Tuning a nanobody against a LysR-type helix-turn-helix protein

The surface this nanobody covered was a patch of two helices, a loop and the edge of a strand, with leucines set among glutamates and arginines. It belongs to an HTH LysR-type domain-containing protein from a Latescibacteria bacterium. All structures and effects here came from a prediction model, and real binding may differ.

Target sequence: MRVKSKVWVELEGEPVLGDAKVRLLEEIDAKGSIKAAASALGMTYRGAWAKLRAMEERLGERLVERRAGGPSGGGSTLTPLARELVRRYKAFREGINEYVDRRFEEFFYR

Starting nanobody: EVQLVESGGGLVQAGGSLRLSCVASGIIISKTSMAWYRQPPGNERDWVATISPKFTLSADSVKGRFTVSRDNAKNTLYLQMNSLEPEDTATYYCWDGNNQIWGQGTLVTVSS

Here is the predicted structure of the unmutated complex.
């Protein structure tokens, strides 16, 4: 028997960050495009764009902006706010699954 | 036309305080995502704090020492800087995130 845990962050009762949302932002940053990030995550382009737009609407902030003139031409990059939100979410998230797993073993198998 | 004019910079001793102002025109700051950035000498611009209609967030390096606020009646953004350290020496810029417009900057120098 194994436990799973799910964590997300809300603003005014709406989800704004979570594991999947943050992974999308990370892939956009790594790939330099929303389309390439969507492909890497097994999402449609429209699905990735809709998720991004929903996050931006709920936050009231842009998370992705057009990158001017890179080695491969124009593309997409994270805004400074988005980078900080990703960094903070990942730091907050660290170790939570391991803690939950230890608690489950302690109380279910003892 | 959107214009942002920073003021309040200067020379201050370590441990001191300054309040920076950014007077905005051509926008309504209560409905705009506004931010402070700083550029230390010879370095890239670093994010300091964001104030939006929905939330406020500050960089870890200034948390507890700097407070971003605004006066909607004066259409003015503020950065209250307390417990200043030499590492806070930089040119401070006001940023309109919606229109992607920078102010001209105001220099803050913190001496030991």
């Amino acid at each position: 028997m194994r436990v799973k845990s799910k964590v997300w962050v809300e603003l005014e009762g709406e989800p704004v960050l979570g594991d999947a949302k943050v992974r999308l932002l990370e892939e956009i940053d790594a790939k330099g495009s929303i389309k390439a990030a969507a492909s890497a995550l097994g999402m449609t382009y429209r699905g990735a764009w809709a998720k991004l737009r929903a996050m931006e609407e709920r936050l009231g902030e842009r998370l992705v902006e057009r990158r001017a003139g890179g080695p491969s031409g124009g593309g997409s990059t994270l805004t400074p706010l988005a980078r900080e939100l990703v960094r903070r979410y990942k730091a907050f998230r660290e170790g939570i699954n391991e803690y939950v797993d230890r608690r489950f073993e302690e109380f279910f198998y003892r | 036309e959107v214009q942002l004019v920073e003021s309040g910079g200067g020379l201050v001793q370590a441990g001191g305080s300054l309040r920076l102002s950014c007077v905005a025109s051509g926008i309504i700051i209560s409905k705009t995502s506004m931010a402070w950035y700083r550029q230390p000498p010879g370095n890239e611009r670093d994010w300091v704090a964001t104030i939006s209609p929905k939330f406020t967030l500050s960089a870890d390096s200034v948390k507890g020492r700097f407070t971003v606020s605004r006066d909607n009646a004066k259409n003015t953004l503020y950065l209250q800087m307390n417990s200043l350290e030499p590492e806070d020496t930089a040119t401070y810029y006001c940023w309109d995130g919606n229109n992607q417009i920078w102010g001209q900057g105001t220099l803050v120098t913190v001496s030991s």

Numbering runs straight along each chain and follows no antibody scheme. At the start, the binder's S33 in CDR1 and S52 in CDR2 hydrogen-bonded to target E61. The CDR2 stretch from K54 to S58 reached target L11, R58, E61, L81 and R88, while framework Y37, W47 and D60 met the helix carrying target P80 through R88. Each mutant was built on the running best and compared with it.

The predicted binding call for L57R in CDR2 was a loss. The leucine had packed against target R88, and with arginine there was no reliable pose. Putting one positive charge beside another was a likely cause.

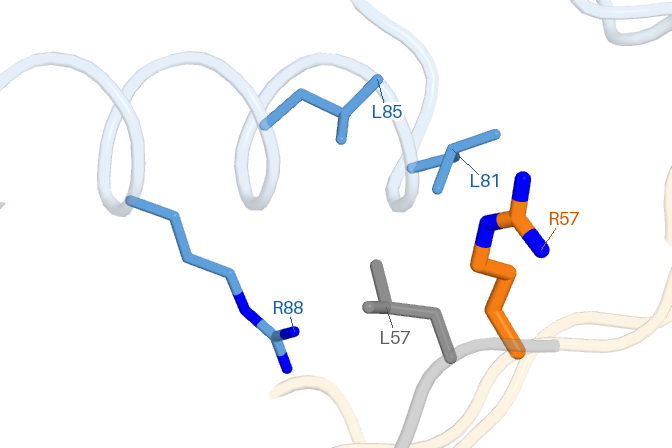
L57R near target L81, L85 and R88, with the old side chain gray, the new one orange and target residues blue. Dashes in these pictures mark polar contacts in a single prediction; the discussion ignores those that don't recur across predictions.

The computed outcome of S33T, S52N, F55L and S58N together was weaker engagement. The two serines bonding to target E61, the phenylalanine lying on target E61 and L81, and the serine whose backbone held target R88 all changed at once. The complex could not be placed with confidence, and no single mutation could be blamed.

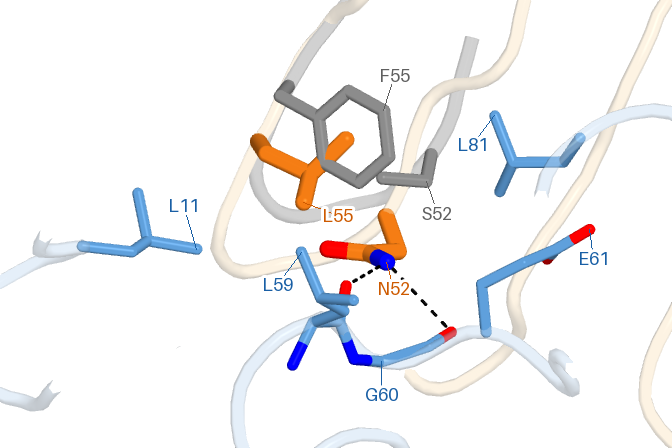
F55L and S52N with target L11, L59, G60, E61 and L81.

With S52T, F55L, S58E and the CDR3 mutation Q100R, the binder was predicted to grip about the same. T52 traded the bond to target E61 for one to the target's L59 backbone and packed on G60. L55 kept target L81 but lost E61, while binder L57 gained target L81 and L85. Binder E58 retained the backbone bond to target R88, and R100 sat near the like-charged target R62. Gains and losses may have cancelled, and the starting design stayed.

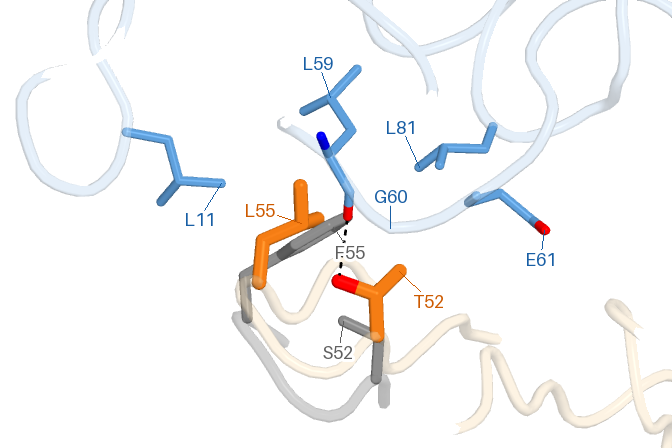
F55L and S52T with target L11, L59, G60, E61 and L81.

Once S52H was in place, the binder was expected to bind more loosely. Serine had bonded to target E61, whereas histidine gave no dependable pose. A rigid ring may have fitted poorly against this target loop.

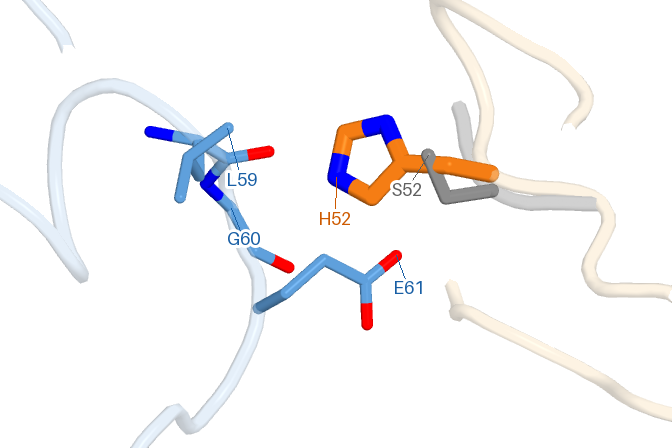
S52H laid onto the earlier pose, beside target L59, G60 and E61.

The mutant with K54Y, L57Y, A59T and Q100N underperformed the running best in the prediction. K54 had packed on target L11 and bonded to the target's R58 backbone, and L57 had rested on target R88. The other two had only grazed the target. No convincing complex emerged, and the two tyrosines were plausible but unproven culprits.

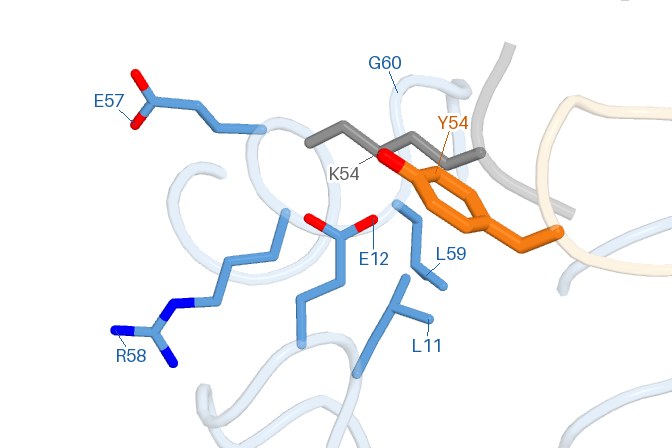
K54Y with target L11, E12 and E57 through G60.

Given S33R, the target was predicted to find the binder a looser partner. Arginine might seem a natural match for target E61, but the serine's hydrogen bond gave way to an uncertain pose. The long side chain probably did not fit this binding arrangement.

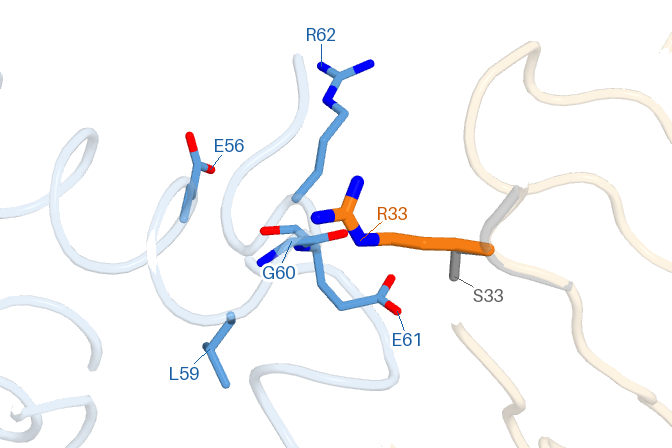
S33R laid onto the earlier pose, near target E56 and L59 through R62.

For K54F, the modelled binding call was a loss, with no trustworthy pose. Lysine offers both a carbon chain, which lay on target L11, and an amine able to bond to backbone oxygens such as that of target R58. Phenylalanine offers only a greasy ring, which may explain the drop.

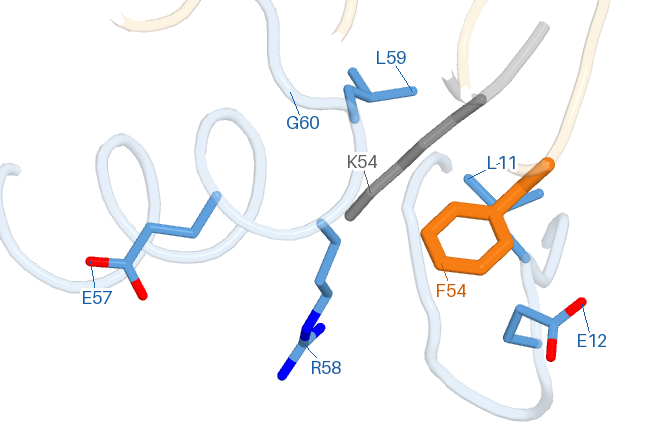
K54F with target L11, E12 and E57 through G60.

The predicted outcome of F55H was poorer engagement. Phenylalanine had covered target E61 and L81, and histidine left the binder's placement unresolved. A more polar ring presumably made a poorer partner for the leucine.

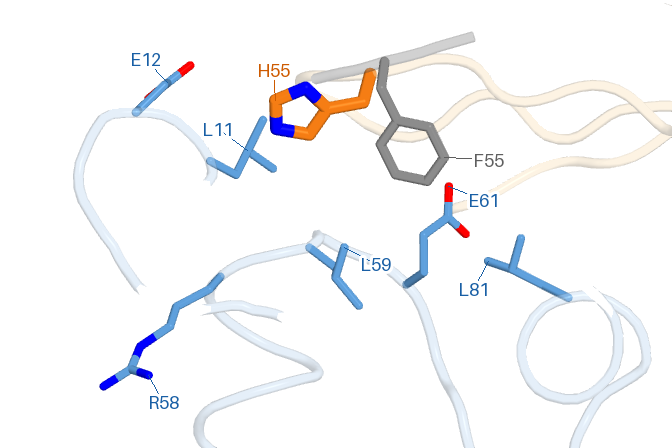
F55H among target L11, E12, R58, L59, E61 and L81.

With L57N, the binder was expected to grip worse. Leucine's packing on target R88 again gave way to an unreliable pose. Since a neutral amide fared poorly as well as arginine, the loss of hydrophobic surface probably mattered beyond any charge repulsion.

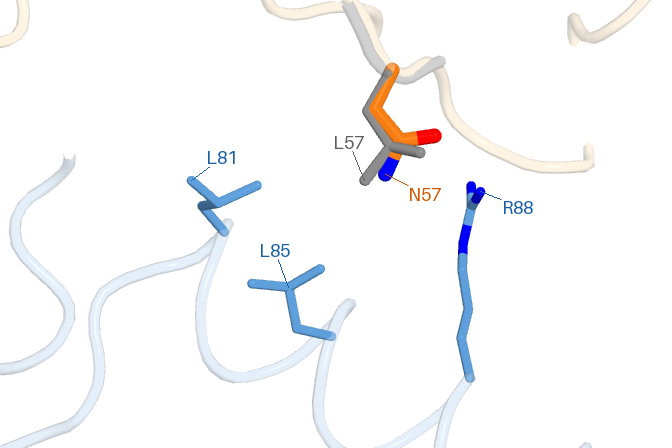
L57N laid onto the earlier pose, near target L81, L85 and R88.

Once S52N was introduced alone, the binder was predicted to bind far more tightly. Asparagine kept serine's hydrogen bond to target E61, packed against that residue and added a bond to the target's L59 backbone. Its amide apparently served both partners, where serine and threonine had each reached one. Binder L57 also gained target L81 and L85, although binder D60 lost its salt bridge to target R88. This became the running best, so the earlier group containing S52N had masked a useful mutation.

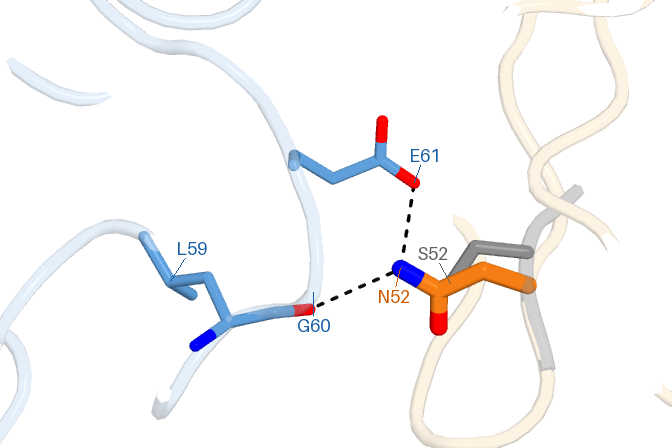
S52N beside target L59, G60 and E61.

In the model, S58Q performed like the running best. This binder position held target R88 through its backbone, which glutamine did just as serine had. Binder L57 lost a contact with target E84 at no evident cost, and the mutation was not kept.

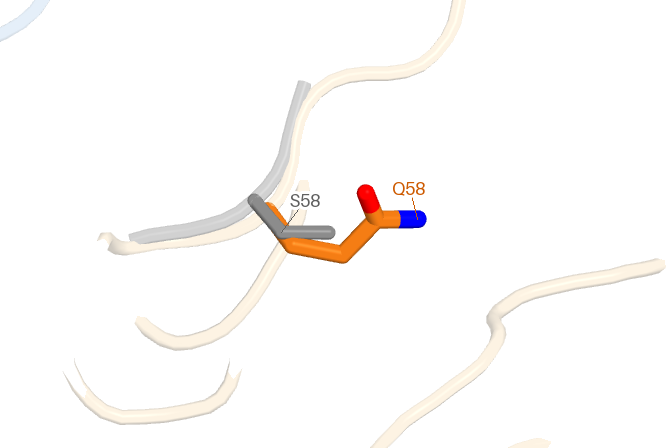
S58Q, with no target residue close enough to draw.

With I29V in CDR1, L57I, S58E and Q100R engineered in, the target was expected to find a tighter partner. I57 kept leucine's packing on target L81, L85 and R88 but not E84, and binder E58 preserved the backbone bond to target R88. Position 29 had no lasting contact before or after, and R100 lost glutamine's faint touch on target R62. The contacts did not explain the gain or single out a mutation, and all four were carried forward.

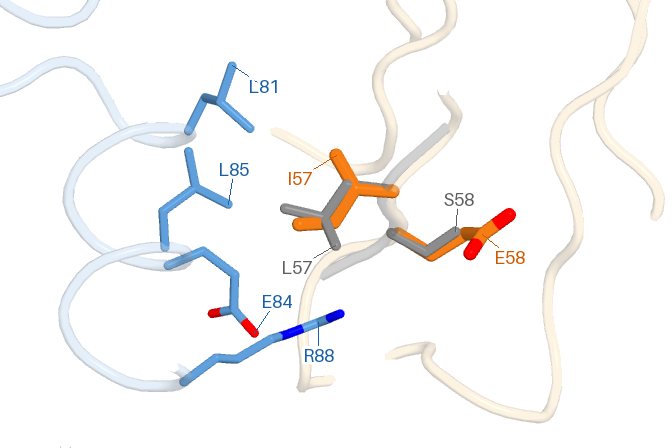
L57I and S58E with target L81, E84, L85 and R88.

The computed binding call for S33R, T50S, N52W and A59V was a large loss. The pose shifted, with binder R33 and W52 both leaving target E61. R33 lay on target L11, R58 and L59 and bonded to the target's E57 and R58 backbone, while W52 covered target L11, L59 and L81 and kept the L59 backbone bond. Binder S50 and Y37 took over target E61, and V59 only brushed target P80. Meanwhile binder K54 lost target L11 and E12, and W47 lost target E84. The bulky newcomers seemed to have made their contacts by displacing a better arrangement.

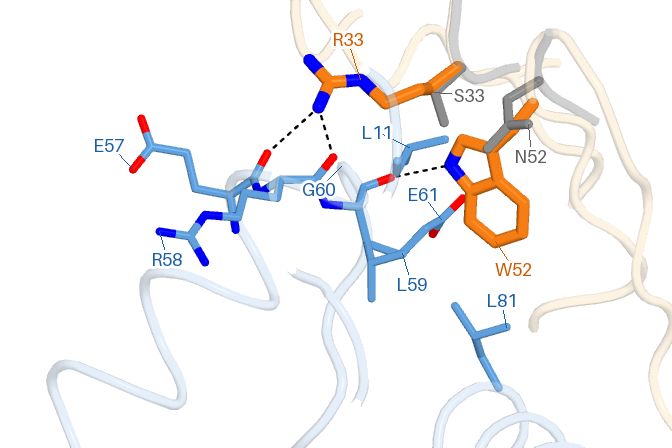
N52W and S33R, with the old binder laid onto the new pose, near target L11, E57 through E61 and L81.

The modelled outcome of T50H in CDR2 was a loss of engagement. Threonine had scarcely reached target E61, whereas histidine hydrogen-bonded to it and packed on both it and target L81. These added contacts did not account for the result, though crowding around an already engaged glutamate was possible.

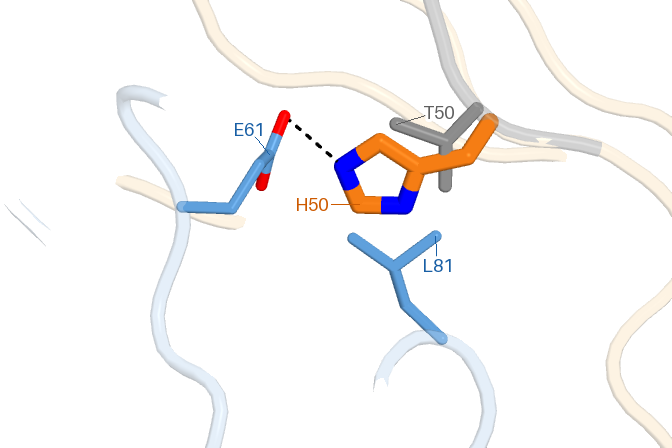
T50H beside target E61 and L81.

With T56S in CDR2, the binder was predicted to grip better, and this became the running best. Neither residue made lasting contact with the target, so any benefit was presumably indirect, perhaps through the loop between binder F55 and I57.

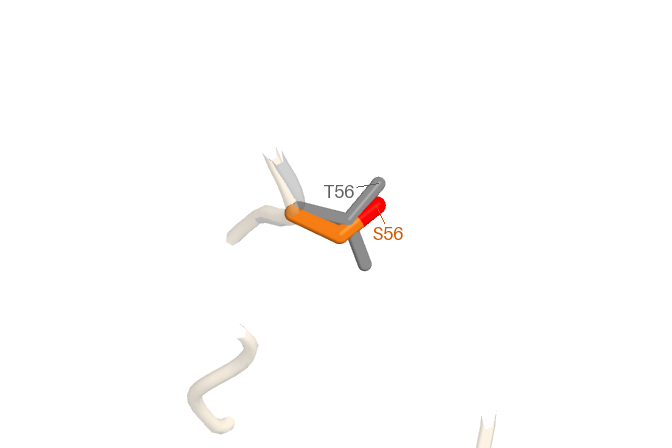
T56S, with no target residue near enough to show.

Once S33G, N52D, F55G and I57Y were combined, the binder was expected to bind far more loosely, and no credible pose remained. The glycines removed a hydrogen bond to target E61 and the ring covering target L11, L59, E61 and L81. Aspartate brought negative charge toward that glutamate, and tyrosine added bulk where isoleucine had met target L81 and R88. Any of these could have contributed.

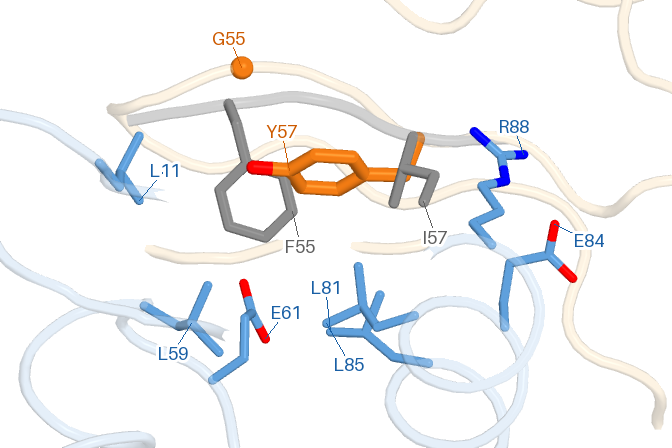
I57Y and F55G laid onto the earlier pose, with target L11, L59, E61, L81, E84, L85 and R88.

F55Y fell far short of the running best in the prediction. Tyrosine kept phenylalanine's packing on target L11 and L59 and added a bond to the L59 backbone, but lost target E61 and L81. As with histidine, a polar group seemed ill suited to this leucine-lined site.

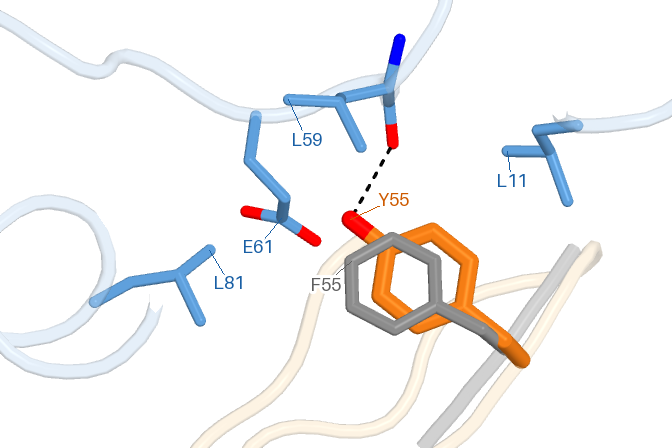
F55Y among target L11, L59, E61 and L81.

The best design overall carried I29V, S52N, T56S, L57I, S58E and Q100R. It had a confidently modelled interface and was predicted to bind far better than the start.

Final nanobody: EVQLVESGGGLVQAGGSLRLSCVASGIIVSKTSMAWYRQPPGNERDWVATINPKFSIEADSVKGRFTVSRDNAKNTLYLQMNSLEPEDTATYYCWDGNNRIWGQGTLVTVSS

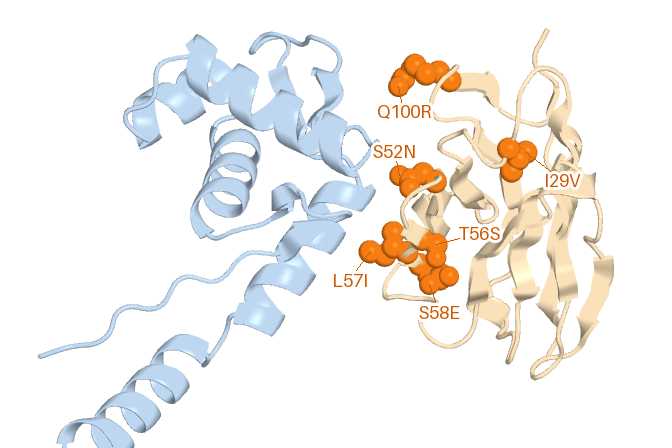
The final complex, with the target pale blue, the binder pale orange and side chains that differ from the start as orange spheres.

The predictions favored compact, neutral hydrogen-bond donors around target E61: serine at binder position 33 and especially asparagine at 52, which also reached the target's L59 backbone. They favored phenylalanine at 55 over target L11, L59 and L81, leucine or isoleucine at 57 against target L81 and R88, and lysine at 54 for its mix of packing and backbone bonding. Position 58 worked through its backbone and accepted serine, glutamine or glutamate, and serine was preferred to threonine at 56. Framework W47 on target P80, L81 and E84, and D60 paired with target R87, completed the interface but were never varied. The things to avoid, on these predictions, were bulky side chains at 33, 50 and 52, aromatics at 54, polar rings at 55, and polar or positive residues at 57, even when they offered an extra contact.